Designing a nanobody against an antibiotic biosynthesis monooxygenase

The target is an antibiotic biosynthesis monooxygenase from Actinomycetes, possibly just one domain of it.

Target sequence: MYVCVNRIRVIGSTEEYERVYREGSDFMATLPGHVRHKLLRSQREPAVYFSVAEWTDAESYRRMCEVPKVREIFDQVSDIIELENHECLIAYQGE

Starting nanobody, 113 residues: QVQLVESGGGLVQPGRSLRLSCAASGYTVSSGKSAWYRQAPGKQRELVASILRSGSTIYADSVKGRFTISRDNGKNTVYLQMNSLKPEDTAVYYCNVFLGIYWGQGTQVTVSS

Co-folded model of the target and the binder:
């Protein structure tokens, strides 16, 4: 299980960001190796989101990154977000 | 495949200029935000400059008035013009596109007498 965690600070419309995220998540769900996505609204920092995306392995994540349509969808909000990307392996998972 | 290749780094004396280039393939630089970051030894990587999809530019306070980011769509290349270089500008400079996802290998800039 390969987990991508992003912290996203939205400088512009949060409604527009959430719409584009949904479009991107819907498309990525059609790709091999997609497991699930969550978009989280921070309750401590205004206009901050966390996304948690699970892929079966690093290779399926890498293949997704090479799909031009993924980049086209998310570039729609390029100017209104700041993103910090973390690619992770699960170190521990509780019940 | 997205590839970013930085060039133009080197050793220069304080007060001199350098121009860094970031040639992209597999990604159209005008479709999104591009940025230059730098990392000095023992320090965290920091934003130097961004050029937005709109063409607007953003600079770190430490480089305002000395550095200029620009984009040549015909060459699919992002530039960083660095004037009035100081020893504090010594770092590895990294090009980044797609919101921090794709990075180049870095180019060393050393400012020393």
């Amino acid at each position: 299980m390969y987990v991508c965690v992003n912290r996203i600070r939205v400088i512009g419309s949060t409604e527009e960001y959430e719409r584009v995220y949904r479009e991107g998540s819907d498309f990525m769900a059609t790709l091999p190796g997609h497991v699930r996505h969550k978009l989280l609204r921070s309750q401590r920092e205004p206009a901050v989101y966390f996304s948690v995306a699970e892929w079966t392995d690093a290779e399926s994540y890498r293949r997704m990154c090479e799909v031009p349509k993924v980049r086209e969808i998310f570039d729609q909000v390029s100017d209104i977000i700041e993103l910090e990307n973390h690619e992770c392996l699960i170190a521990y998972q509780g019940e | 495949q997205v590839q970013l290749v930085e060039s133009g780094g080197g050793l220069v004396q304080p007060g001199r200029s350098l121009r860094l280039s970031c040639a992209a393939s597999g990604y159209t630089v005008s479709s999104g935000k591009s940025a230059w970051y730098r990392q000095a030894p023992g320090k965290q990587r920091e934003l130097v400059a961004s050029i937005l999809r709109s063409g607007s530019t953003i600079y770190a306070d430490s480089v305002k008035g000395r550095f200029t980011i620009s984009r040549d769509n015909g060459k699919n290349t992002v530039y960083l013009q660095m004037n009035s270089l100081k020893p504090e500008d010594t770092a590895v400079y990294y090009c980044n596109v797609f919101l921090g996802i794709y990075w180049g290998q870095g180019t060393q800039v050393t400012v020393s007498s």

The site is a helical stretch of the target around C65 to V77, a loop holding S78 and D79, and a strand carrying I81, L83 and N85. Numbering is sequential along each chain and follows no antibody scheme. All structures and binding outcomes here are computer predictions rather than measurements. Each variant is built on, and compared with, the running best, initially the starting nanobody.

Q: What follows from S to K at position 31 and K to L at 33 in the binder's CDR1, with L to N at 52 in CDR2?

A: A large predicted loss. In the running best, S31 hydrogen-bonds to target D75, K33 to the backbone of target S78 and I81, and L52 rests against target D79. Leucine lacks lysine's hydrogen-bonding tip, which may matter, but the variant cannot be placed reliably and no substitution can be singled out.

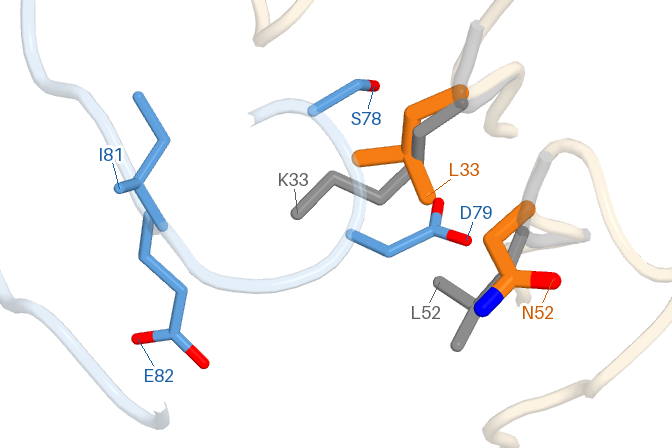
K to L at 33 and L to N at 52, overlaid on the earlier pose near S78, D79 and I81, with old side chains gray, new ones orange and target residues blue. The close-ups each come from a single predicted structure, whose polar contacts are dashed; the description keeps to bonds found in a majority of the models.

Q: What about Y to E at position 27 (CDR1), R to N at 53 (CDR2) and Y to K at 102 (CDR3)?

A: This variant is predicted to bind far more weakly. Binder Y27 lies against target R71 and hydrogen-bonds to D75, while R53 and Y102 bond to the target's backbone. Glutamate beside acidic D75 could be repelled, though the new contacts are uncertain.

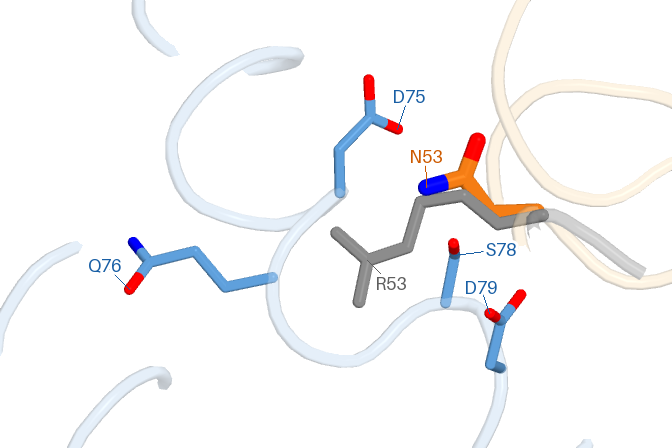
R to N at 53, with target D75, Q76, S78 and D79.

Q: Suppose we take K to Y at position 33, L to I at 52 and R to K at 53?

A: These are expected to hurt badly, and no dependable pose emerges. Binder R53 hydrogen-bonds to the backbone of target D75 and Q76. Lysine keeps the charge but lacks arginine's broad set of donors, one possible cause among the three substitutions.

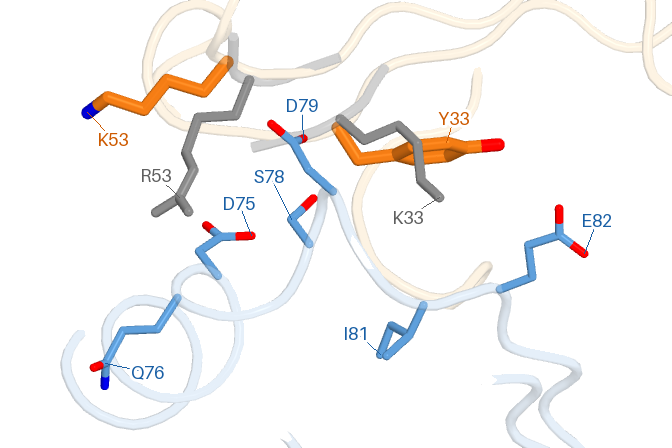
K to Y at 33 and R to K at 53, overlaid on the earlier pose near target D75, Q76, S78 and I81.

Q: What does Y to F at position 27 do alone?

A: It brings a large predicted loss. Phenylalanine keeps the ring that lies against target R71 and D75 and lacks only the hydroxyl. Although the variant's pose is unresolved, this suggests that the hydrogen bond to D75 is important.

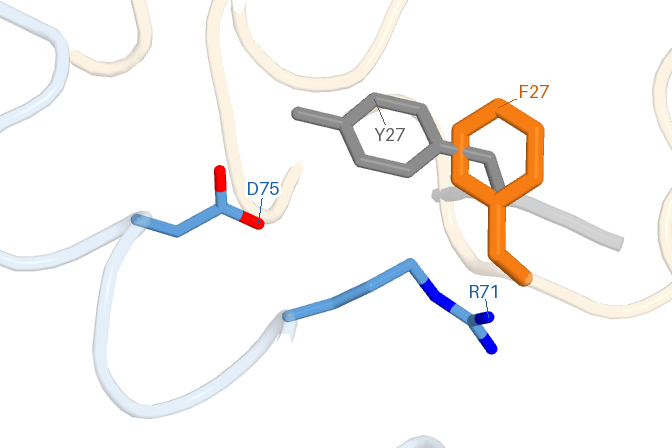
Y to F at 27, with target R71 and D75.

Q: How do G to E at position 26 (CDR1), Y to H at 27 and L to M at 99 (CDR3) fare?

A: Predicted binding is much weaker, with no trustworthy placement. Binder G26 bonds through its backbone to target R71, and L99 nestles against S78, I81 and L83. Shorter histidine may miss D75, but the other substitutions could also contribute.

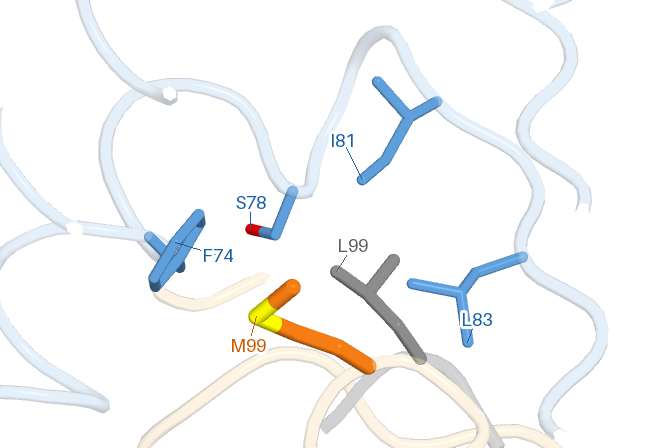
L to M at 99, with target F74, S78, I81 and L83.

Q: And Y to F at position 27, with S to N at 31 and R to Y at 53?

A: The prediction is a large loss, and the pose is uncertain. All three original binder residues hydrogen-bond to target D75. Since Y to F alone gives a large predicted loss, we learn little about the other two.

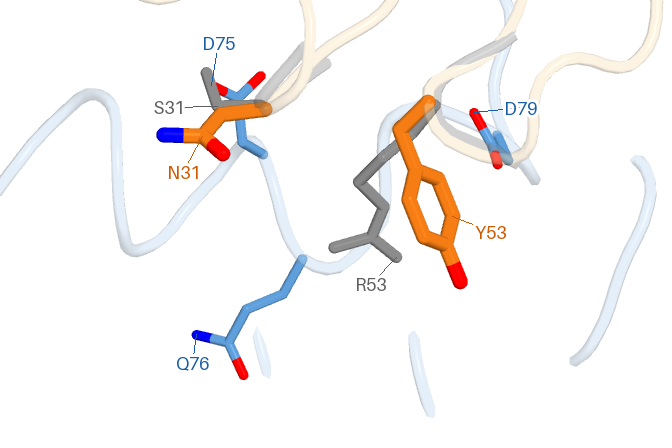
R to Y at 53 and S to N at 31, overlaid on the earlier pose near target D75, Q76 and D79.

Q: What happens with K to V at position 33?

A: The variant is predicted to bind far more weakly and finds no reliable pose. Short, nonpolar valine cannot copy lysine's side-chain hydrogen bonds to the backbone of target S78 and I81, a plausible explanation.

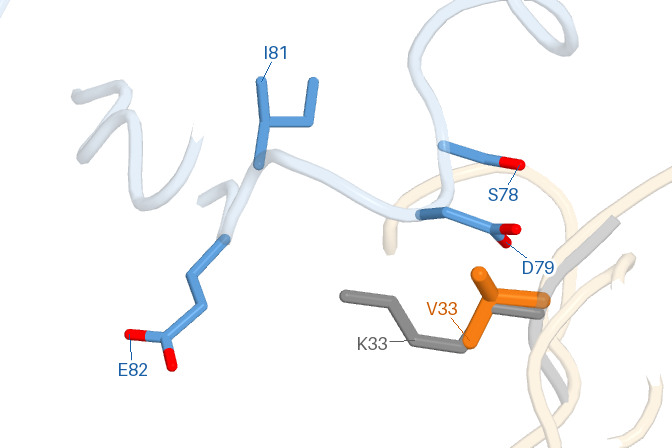
K to V at 33, with target S78, D79, I81 and E82.

Q: What of S to E at position 31, L to F at 99 and Y to E at 102?

A: Together they are expected to hurt greatly. Binder S31 hydrogen-bonds to target D75, and Y102 to the backbone of C65, next to E66. Both glutamates could therefore meet like charges, but without a credible pose that is conjecture.

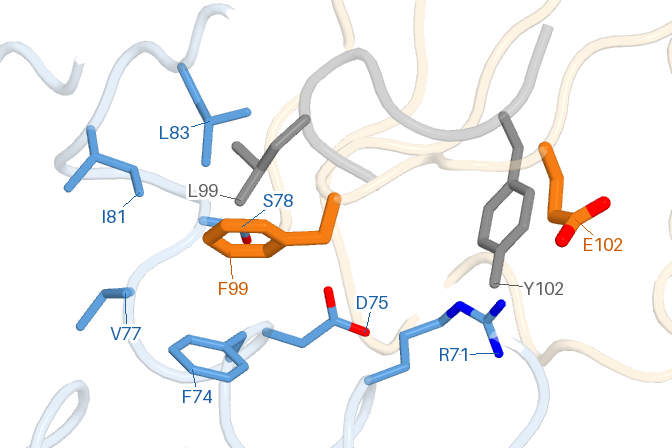
L to F at 99 and Y to E at 102, with target R71, F74, D75, I81 and L83.

Q: What does K to G at position 33 do?

A: It gives a large predicted loss and an unsettled pose. Glycine, like valine, offers no side-chain donor to target S78 or I81, so both results suggest that lysine's reach and polar tip matter at this stage.

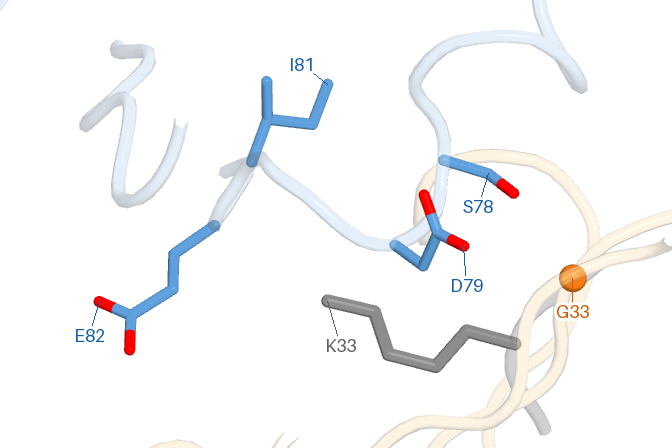
K to G at 33, with target S78, D79, I81 and E82.

Q: What about F to Y at position 98, in CDR3?

A: This variant is predicted to bind more tightly and becomes the running best. Both rings sit against target R71, F74 and D75. A hydroxyl may suit those partly charged surroundings, but no new hydrogen bond appears, so the contacts leave the gain unexplained.

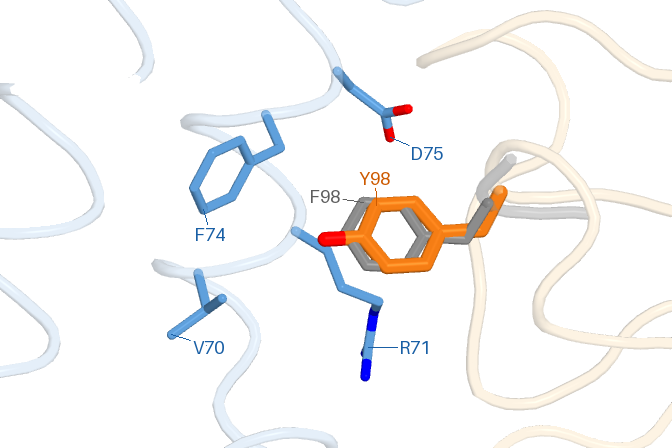
F to Y at 98, with target V70, R71, F74 and D75.

Q: And Y to F at position 102?

A: A predicted gain, carried forward alongside Y98. Tyrosine's hydrogen bond to the backbone of target C65 goes, and phenylalanine lies against C65, E66 and R71. Binder V2, in the framework, also gains a backbone hydrogen bond to E66. Dropping the hydroxyl may let the ring settle closer.

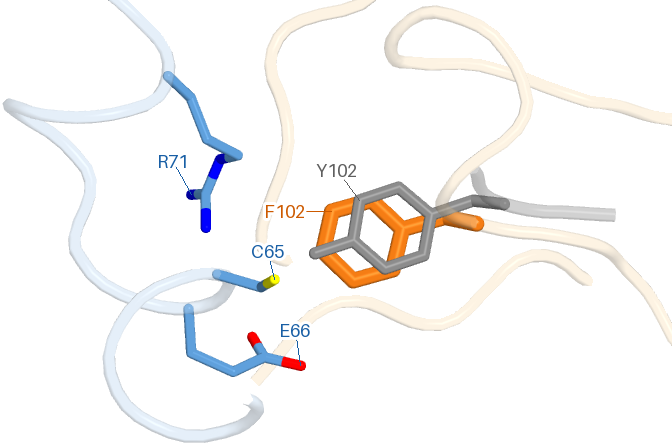
Y to F at 102, with target C65, E66 and R71.

Q: What comes of L to M at position 52, L to Y at 99 and G to S at 100 (CDR3)?

A: They are expected to help, and all three join the running best. Leucine at 99 touches target S78 and I81; tyrosine also covers F74 and L83 and hydrogen-bonds to the backbone of F74 and S78. Binder M52 keeps the contact with D79, and S100 grazes L83 and N85, where glycine had no lasting contact.

Meanwhile, binder K33 loses its close contact with S78 and its bonds to the backbone of S78 and I81. Y99 may be taking over that role, but no variant isolates its contribution.

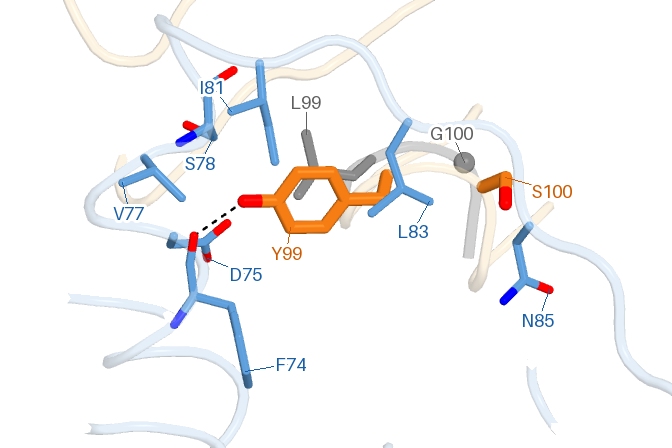
L to Y at 99 and G to S at 100, with target F74, S78, I81, L83 and N85.

Q: Suppose we make S to D at position 31, K to T at 33 and Y to W at 99?

A: Predicted binding falls sharply, with no reliable pose. Aspartate may repel target D75, and tryptophan lacks the hydroxyl that presumably bonds to the backbone of F74 and S78. Binder K33 now only brushes the target, though its replacement cannot be ruled out as a cause.

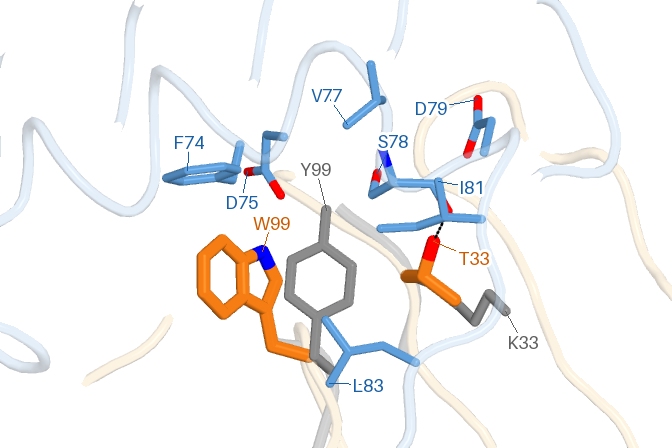
Y to W at 99 and K to T at 33, with target F74, S78, I81 and L83.

Q: How about G to L at position 26, S to I at 31 and Y to S at 98?

A: A large predicted loss, and the placement is doubtful. Serine at 98 removes the ring covering target R71, F74 and D75, while isoleucine cannot repeat serine's side-chain bond to D75. Either could matter, as could the added bulk at 26.

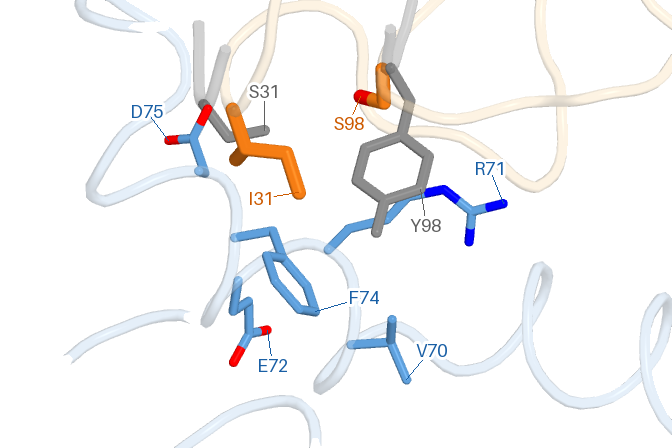
Y to S at 98 and S to I at 31, with target R71, F74 and D75.

Q: What follows from G to A at position 32 (CDR1), Y to W at 98 and F to I at 102?

A: The variant is predicted to bind much more weakly. Binder W98 keeps target R71, reaches C65 and V70 and hydrogen-bonds to D75, but leaves F74. A32 presses on D75, which glycine only skimmed. Binder K33 regains its bond to I81, and I101 meets N85.

However, I102 loses phenylalanine's hold on C65, E66 and R71, and binder Y27 loses its bond to D75. These losses plausibly outweigh the additions, though the substitutions cannot be separated.

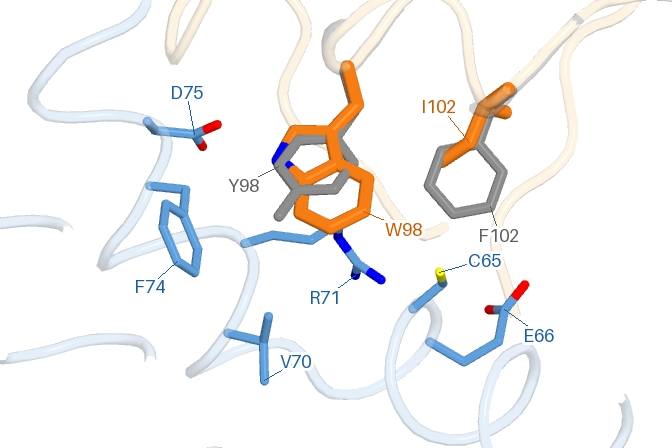
Y to W at 98 and F to I at 102, with target C65, E66, R71, F74 and D75.

Q: What does G to A at position 26 do?

A: Predicted binding is about unchanged, so the running best keeps glycine. The hydrogen bond to target R71 persists, presumably because it uses the binder's backbone and tolerates an added methyl.

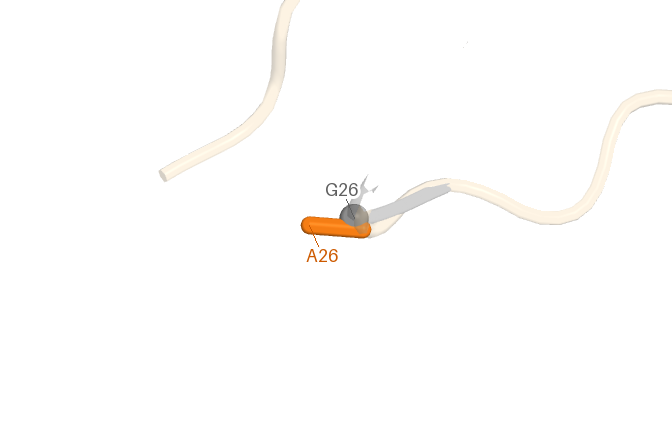
G to A at 26, with no target residue near enough to be drawn.

The overall best carries L to M at 52, F to Y at 98, L to Y at 99, G to S at 100 and Y to F at 102. It is predicted to bind far more tightly than the start, with a confidently modelled interface.

Final sequence: QVQLVESGGGLVQPGRSLRLSCAASGYTVSSGKSAWYRQAPGKQRELVASIMRSGSTIYADSVKGRFTISRDNGKNTVYLQMNSLKPEDTAVYYCNVYYSIFWGQGTQVTVSS

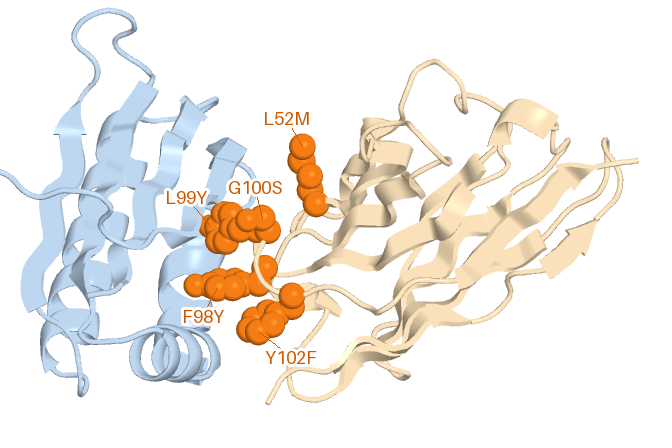
The final complex, with the target pale blue, the binder pale orange and side chains differing from the start as orange spheres.

For this target, the predictions favor aromatic rings along the binder's CDR3: tyrosine at 98 against target R71, F74 and D75, and phenylalanine at 102 against C65, E66 and R71. Tyrosine at 99, supported only as part of a combination, covers I81 and L83 while bonding to the target's backbone. Around target D75 they favor hydrogen-bond donors, most clearly tyrosine at binder position 27, with S31 and R53 retained. Backbone bonds from binder positions 26, 53 and 54 secure R71 and D79.

The predictions argue against removing the hydroxyl at 27, or replacing K33 with valine or glycine, at least while position 99 is leucine. More tentatively, since these come from combined substitutions, they disfavor acidic side chains near target D75 and losing the rings at binder positions 98 and 102.